The surface this binder covers is made of a helix and nearby strands and loops, and it mixes hydrophobic side chains with polar and charged ones. It belongs to a lumazine-binding protein from Chitinophagaceae, of which the sequence may be just one domain.

Target: MRPLFLSTLLLFGCANACAQTPETSAKAIVNQLFTAMRNSDSAGIVACFAPGASLKSVTEDKAGNTVVKDTPIPEFASVVGNLPANAADERIVFDNVLIDGNMASIWTPYRFFFKGQFSHCGVDAFLLVKLSNSWKILHILDTRRKENCIENK

Starting design, an 83-residue minibinder: QNIIIRITITIQVREFIRRVLKSQLPDLSEEEREELIEELMEELKEEIEEMIEEVEENGDNDDDVFFDYSFEIVRKIKKYLNR

Here is the predicted structure of the unmutated complex.
């Protein structure tokens, strides 16, 4: 037996998703990245990024000076894409989503789990650009720490 | 204890290299791939010893230490393959 109401609701939901707000579609590319990471999908990871994109991390040297580490996107995708399935699990909350035309910025506190065990936390700051009617990640800047994670509410 | 940590780290690095080589050089025979894995293990011996020391000295989770080093490992693999 095929319930017409359930099929109708799913189709209606799909139509609404296709006409979504810019905020919802911008969030979707961020979620797509973390899904590709969980699936160890190197090509899926690369596909989330705009040409010339960057991934950088704010860290400290041994003297306590702030330094910025740059991880090239192909290197990031190669590392994560060669991990066991479900090993790279980044869990986020969308704390702030700002849209201005074809630009978006998204602030996500995160916790990263490696092979099911807590590894580190911090914040991801995303800069997105809409290219050819598709959101792409242009830059990620993150912080990393083992303690003092931002609490979910 | 020490020997378990060394075995665990060594296996993790070896299996990671195997996955990287399967994706980047899929046409290698199994024999060619195993030979290249051994070359890369030797090239990475200092990193492997550093990882073992971090797990032993800090009591850090071995998976966590591996993940932190995986970025340097990929860089060295790429450099070695392009020599």
């Amino acid at each position: 037996m095929r319930p017409l109401f359930l099929s109708t609701l799913l189709l209606f939901g799909c139509a609404n998703a296709c006409a979504q707000t810019p905020e919802t579609s911008a969030k979707a590319i961020v979620n797509q990245l973390f899904t590709a990471m969980r699936n160890s999908d190197s090509a899926g990871i690369v596909a989330c990024f705009a040409p010339g994109a960057s991934l950088k991390s704010v860290t400290e040297d041994k003297a306590g000076n702030t330094v910025v580490k740059d991880t090239p996107i192909p290197e990031f995708a190669s590392v994560v894409g060669n991990l066991p399935a479900n090993a790279a699990d980044e869990r986020i909350v969308f704390d702030n989503v700002l849209i201005d035309g074809n630009m978006a910025s998204i602030w996500t506190p995160y916790r990263f789990f490696f092979k099911g065990q807590f590894s580190h936390c911090g914040v991801d700051a995303f800069l997105l650009v809409k290219l050819s009617n598709s959101w792409k990640i242009l830059h990620i800047l993150d912080t990393r720490r083992k303690e003092n994670c931002i609490e979910n509410k | 204890q020490n020997i378990i940590i060394r075995i665990t780290i060594t296996i993790q690095v070896r299996e990671f290299i195997r996955r990287v080589l399967k994706s980047q050089l899929p046409d290698l025979s199994e024999e060619e791939r195993e030979e290249l894995i051994e070359e890369l293990m030797e090239e990475l011996k200092e990193e492997i010893e550093e990882m073992i020391e971090e797990v032993e000295e800090n009591g850090d989770n071995d998976d966590d230490v591996f993940f932190d080093y995986s970025f340097e490992i990929v860089r060295k693999i790429k450099k070695y393959l392009n020599r």

The binder meets the target mainly through its first and third helices. All structures and binding changes here are computed by a prediction model, with nothing measured at the bench. Each variant is compared with the parent, the best design so far, and substitutions always refer to the binder.

Problem: What does V20P+R75I, in the first and third helices, do to the starting design?

Solution: It is predicted to be deleterious. Pro20 loses the contact valine made with the target's Asn82, while Ile75 reaches the target's Pro72 but cannot keep the salt bridge to Glu75. The binder shifts, and other first-helix contacts disappear. Proline may distort that helix, though either substitution could be responsible.

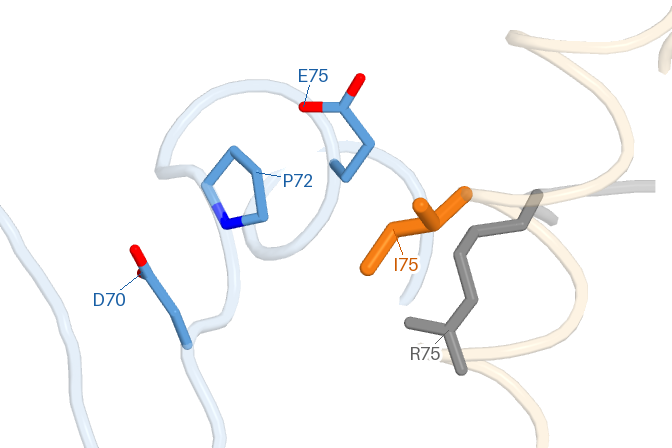
R75I near the target's Asp70, Pro72 and Glu75, with the old side chain gray, the new one orange and target residues blue. The close-ups each come from a single predicted structure, whose polar contacts are dashed; a bond that most other predictions lack is treated as absent in the text.

Problem: How does S70V, in the third helix, fare?

Solution: Computed binding goes down sharply. Val70 rests against the target's Val79, which serine only grazed. However, the binder's Ser23 loses its hydrogen bond to Asn82 and its Phe67 leaves Leu83, which may outweigh the added packing.

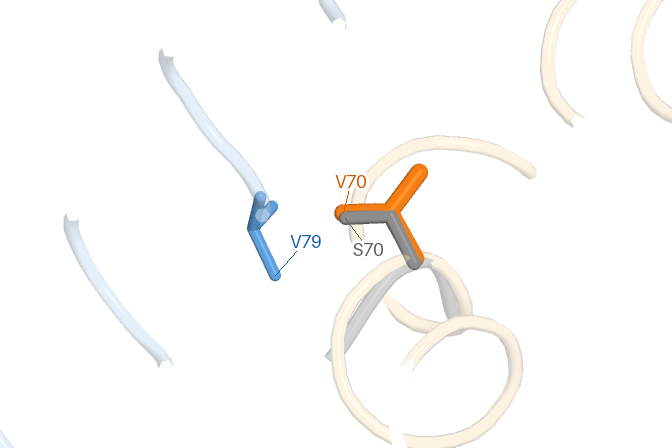
S70V beside the target's Val79.

Problem: What follows from N61S, in the loop before the third helix?

Solution: It is predicted to be neutral, and the parent stays. The shorter serine drops the hydrogen bond to the target's Gln117, suggesting that this bond contributes little.

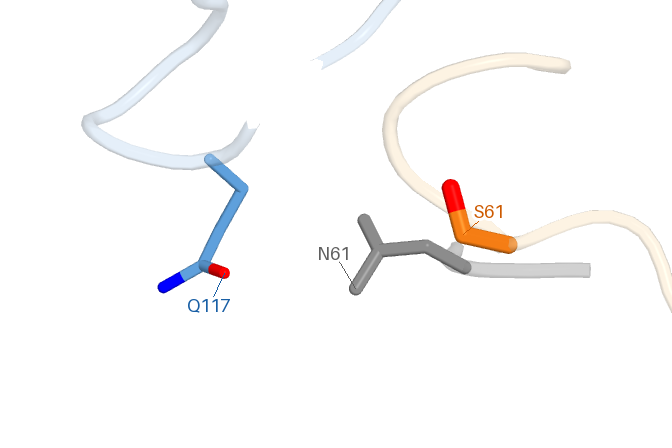
N61S near the target's Gln117.

Problem: What happens when two phenylalanines change in F16V+F67W?

Solution: The variant scores far below the parent, and the model cannot place it reliably. In the parent, Phe16 touches the target's Asn82, and Phe67 lies against its Leu83, Phe112 and Phe114. Valine may be too small or tryptophan too bulky, but their effects cannot be separated.

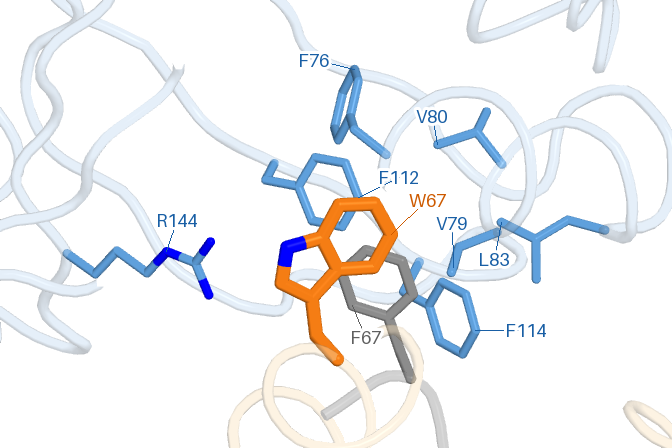
F67W among target residues including Leu83, Phe112 and Phe114.

Problem: What is the effect of D27E+V74Y, in a loop and the third helix?

Solution: The pair is predicted to be beneficial and becomes the parent. Val74 reached only the target's Val79, whereas Tyr74 also covers Glu75 and Ser78 and hydrogen-bonds to Ser78. A ring with a hydroxyl suits this partly polar helix face. Position 27 has no lasting target contact either way, so tyrosine is the likelier cause, though it is not tested alone.

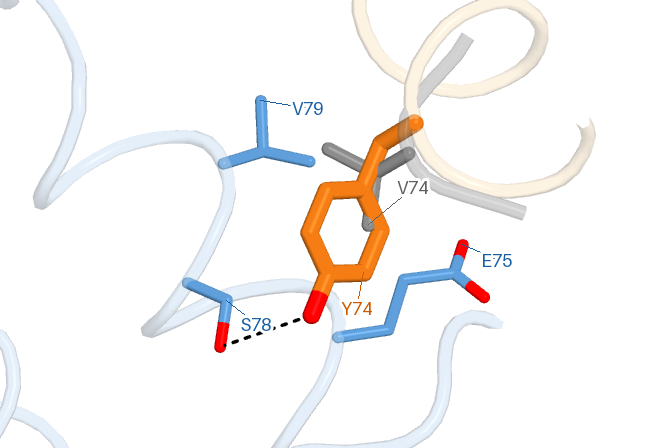
V74Y against the target's Glu75, Ser78 and Val79.

Problem: How does F16M+Y74H compare with this parent?

Solution: By the model, it is much less likely to bind. Met16 gives up phenylalanine's contacts with the target's Val79 and Asn82. His74 still hydrogen-bonds to the target's Ser78 but no longer covers Glu75, and the binder's Ser23 loses its bond to Asn82. Thinner packing from both helices may explain the drop.

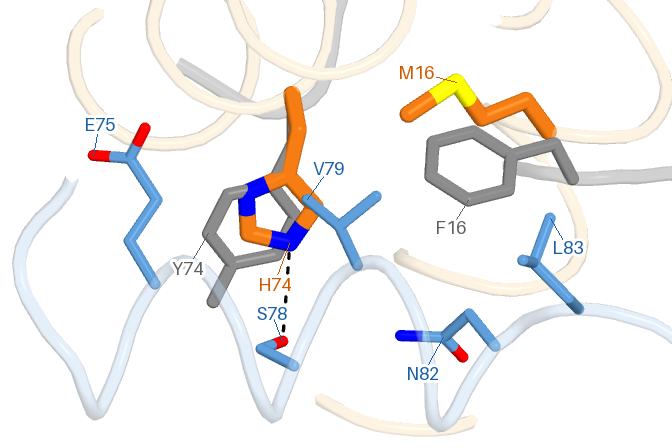
Y74H and F16M along the target's Glu75, Ser78, Val79, Asn82 and Leu83.

Problem: What does R75Y do in the third helix?

Solution: It is predicted to be severely damaging. The binder's Arg75 lies along the target's Glu75 and forms a salt bridge with it, while uncharged tyrosine hardly reaches it. This lone substitution points to a need for a long, positive side chain here.

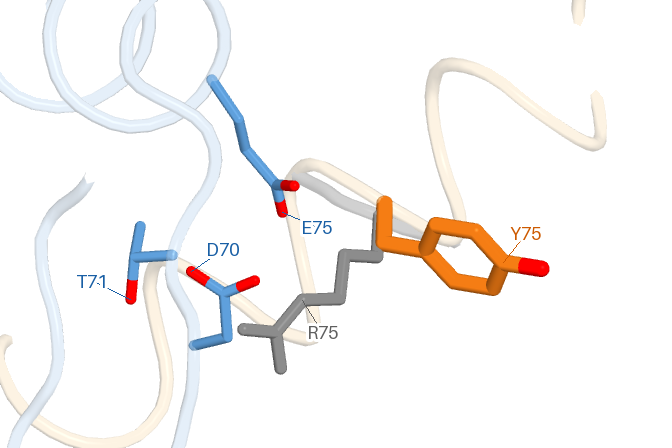
R75Y near the target's Asp70, Thr71 and Glu75.

Problem: Where does F16Y+L40I, in the first and second helices, leave the design?

Solution: It scores below the parent. Tyr16 keeps contact with the target's Asn82 but loses Val79, perhaps because the hydroxyl displaces the ring. Position 40 stays off the interface, although its branched isoleucine could affect the binder's fold.

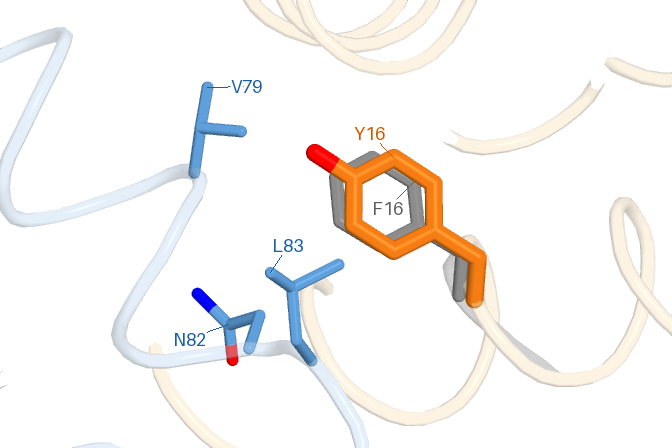
F16Y near the target's Val79, Asn82 and Leu83.

Problem: And F16Y+R19H, both in the first helix?

Solution: Computed binding falls steeply. Tyr16 again misses the target's Val79. His19 hydrogen-bonds to the backbone of the target's Asn82 but gives up arginine's packing against Asn82 and Pro84, and the binder's Ser23 loses its hydrogen bond. The new bond seems a poor exchange.

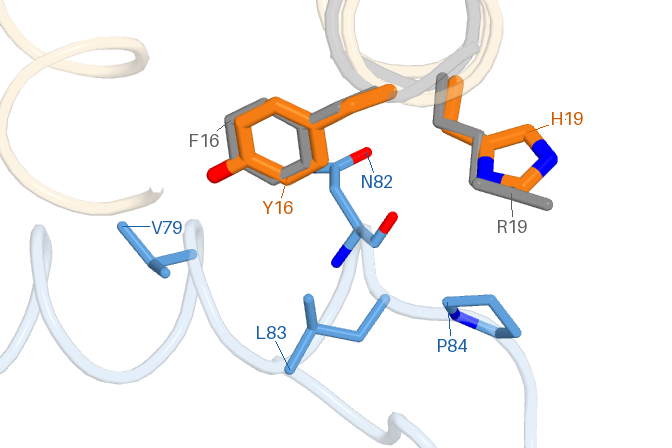
F16Y and R19H by the target's Val79, Asn82, Leu83 and Pro84.

Problem: What comes of F67Y+R75M in the third helix?

Solution: The prediction is deleterious. Tyr67 retains phenylalanine's partners on the target, and Met75 touches the target's Glu75 without a salt bridge. The binder's Phe71 moves from Phe76 and Val79 toward Pro72 and Glu75. The missing charge fits the other results at position 75, but the added hydroxyl may also cost something.

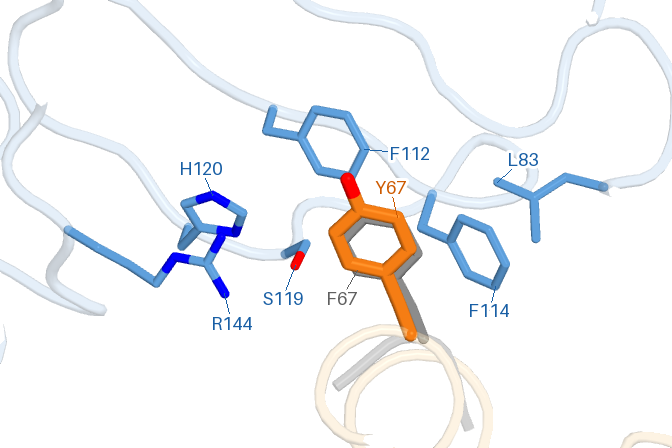
F67Y among target residues including Leu83, Phe112 and Phe114.

Problem: How does R19T fare by itself?

Solution: Predicted binding goes down. Threonine touches the target's Asn82 but, unlike arginine, does not reach Pro84. The binder's Phe16 also leaves Val79, and its Ser23 loses the bond to Asn82. Arginine's length appears to help seat the first helix.

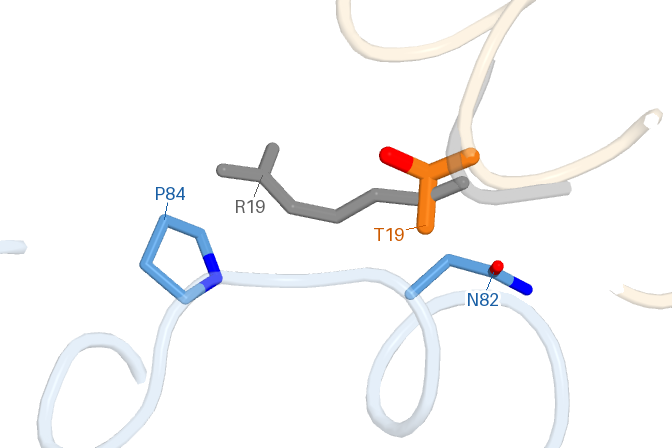
R19T near the target's Asn82 and Pro84.

Problem: What does S70V do on a parent that carries D27E+V74Y?

Solution: Here it is predicted to be advantageous, and it is carried forward. Valine again makes hydrophobic contact with the target's Val79. The binder's Phe67 again leaves Leu83, but now meets His120, and its Ser23 keeps the bond to Asn82. Tyr74, a helical turn from Val70, may steady the arrangement, which would explain why the same substitution gives opposite results.

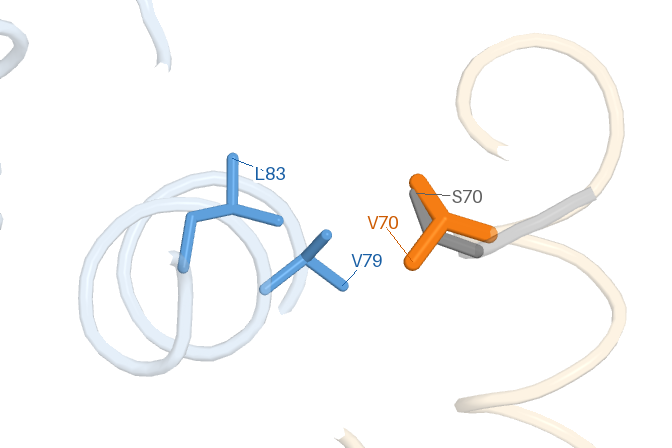
S70V with the target's Val79 and Leu83.

Problem: What does adding a hydroxyl through F66Y do?

Solution: The variant is less likely to bind, by the model. Tyr66 still lies against the target's Phe114, but the binder's Phe16 loses Leu83 and its Phe67 loses His120. The polar group may unsettle this hydrophobic cluster.

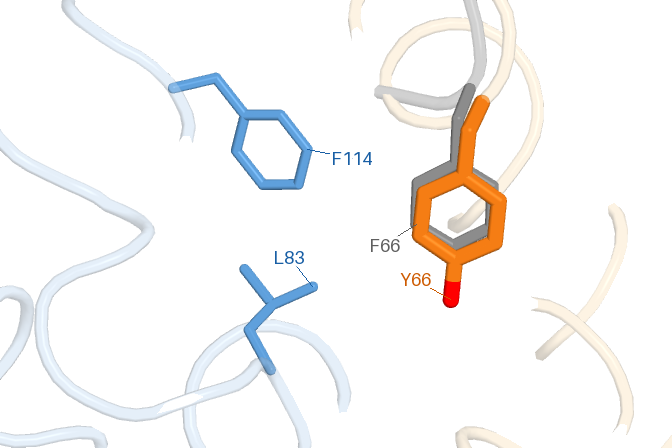
F66Y beside the target's Leu83 and Phe114.

Problem: What about a negative charge in the loop, with N61E?

Solution: It scores about level with the parent and is not kept. Glutamate loses the hydrogen bond to the target's Gln117, while the binder's Asp63 gains packing against Lys115. Again, the bond looks dispensable.

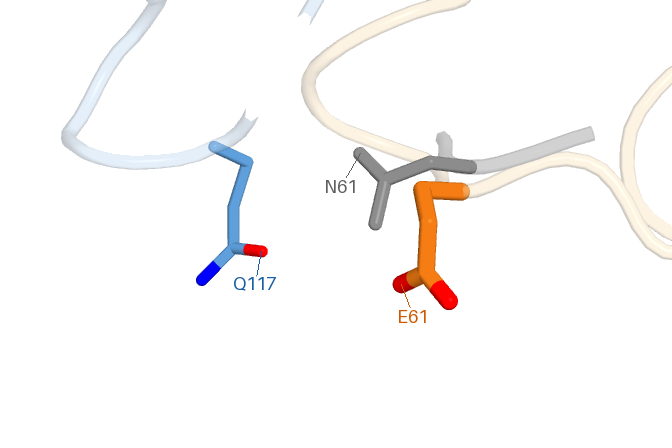
N61E near the target's Gln117.

Problem: How does Q24T, in the first helix, compare?

Solution: It is predicted to be tolerated, without a gain, so the parent stays. Gln24 only brushes the target's Ser78 and Asn82, so threonine has little to lose by withdrawing. The binder's Phe16 also slips off Val79, at no evident cost.

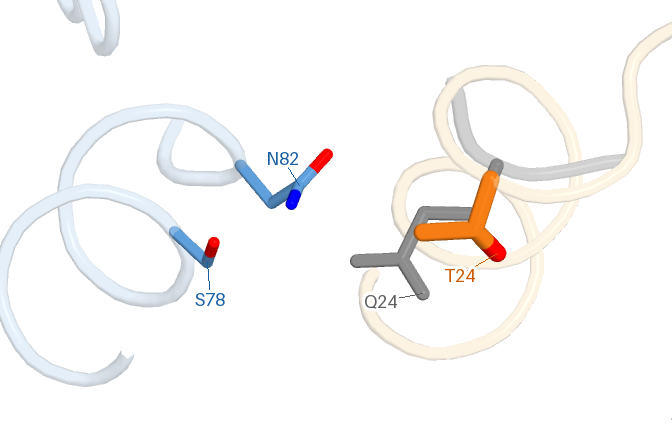
Q24T near the target's Ser78 and Asn82.

Problem: What is the result of D64L, early in the third helix?

Solution: Computed binding goes up, making this the parent. Aspartate formed a hydrogen bond with the target's Ser119 and a salt bridge with Lys146. Leucine gives up both and lies along the target's strand at Gln117, Phe118 and Ser119. Broader nonpolar packing seems worth more here than those polar links.

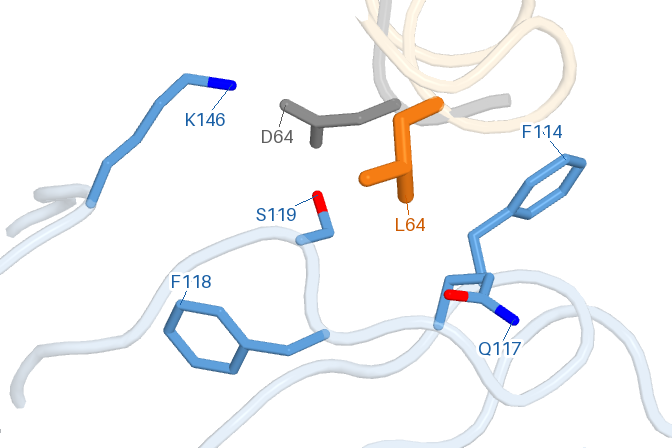
D64L among the target's Phe114, Gln117, Phe118, Ser119 and Lys146.

Problem: What does N61S do with Leu64 in place?

Solution: The prediction is neutral, and the parent is unchanged. Asn61 now scarcely reaches the target's Gln117, whereas Ser61 hydrogen-bonds to it, as does the binder's Asp63. Gaining bonds here seems to matter as little as losing them.

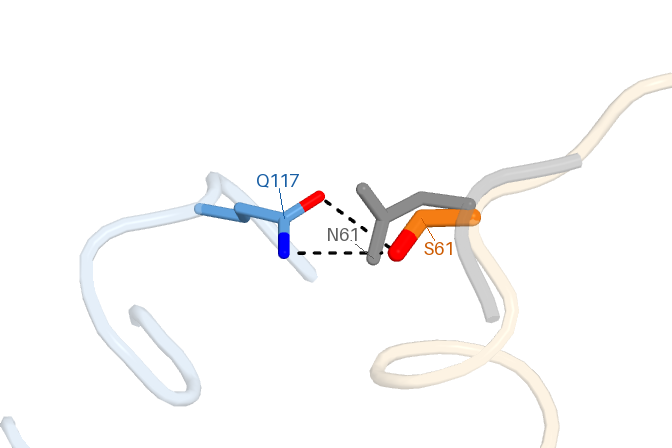
N61S beside the target's Gln117.

Problem: How does Q12I+N61S, in the first helix and the loop, turn out?

Solution: Computed binding holds about steady, and neither substitution is kept. Ile12 loses glutamine's hydrogen bond to the target's Lys115, Ser61 bonds to Gln117, and the binder's Phe16 leaves Val79. Since N61S alone is neutral, the bond from Gln12 is probably minor.

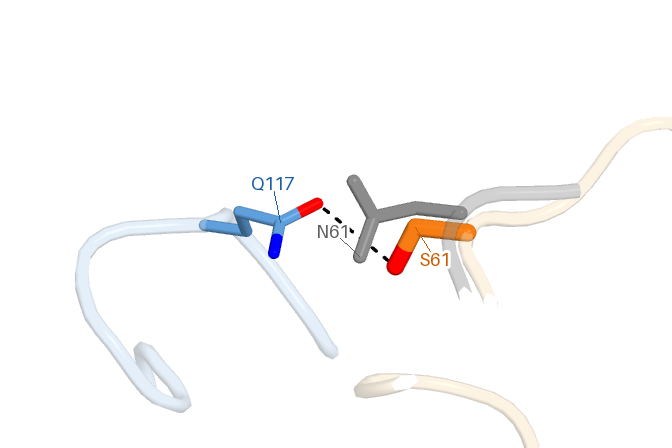
N61S, from the Q12I+N61S variant, beside the target's Gln117.

The best design carries D27E+D64L+S70V+V74Y. It scores far above the starting design, and its interface is predicted with confidence.

Final design: QNIIIRITITIQVREFIRRVLKSQLPELSEEEREELIEELMEELKEEIEEMIEEVEENGDNDDLVFFDYVFEIYRKIKKYLNR

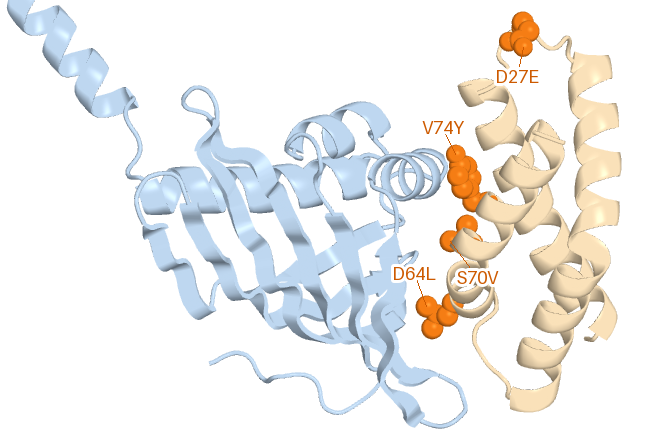
The whole final complex, with the target pale blue, the binder pale orange and side chains that differ from the start as orange spheres.

The predictions favor a binder whose third helix lays hydrophobic side chains across the target's helix and strands. Leu64 covers the target's Gln117 to Ser119, Phe66 and Phe67 meet its Phe114, and Val70, Phe71 and Tyr74 gather around its Val79. Position 74 favors a large ring that can also hydrogen-bond to the target's Ser78, and valine at 70 helps only in the parent carrying that tyrosine. Position 75 favors arginine, paired with the target's Glu75.

On the first helix, the predictions favor phenylalanine at 16 and the long arginine at 19, around the target's Asn82 and Pro84, with Val20 and a hydrogen bond from Ser23 also engaging Asn82. Binder positions 12, 24 and 61 appear more forgiving. The model argues against removing the charge at 75, shortening 19 or adding a hydroxyl at 66. Proline at 20 and replacements for Phe16 or Phe67 also look best avoided, though these appear only alongside other substitutions.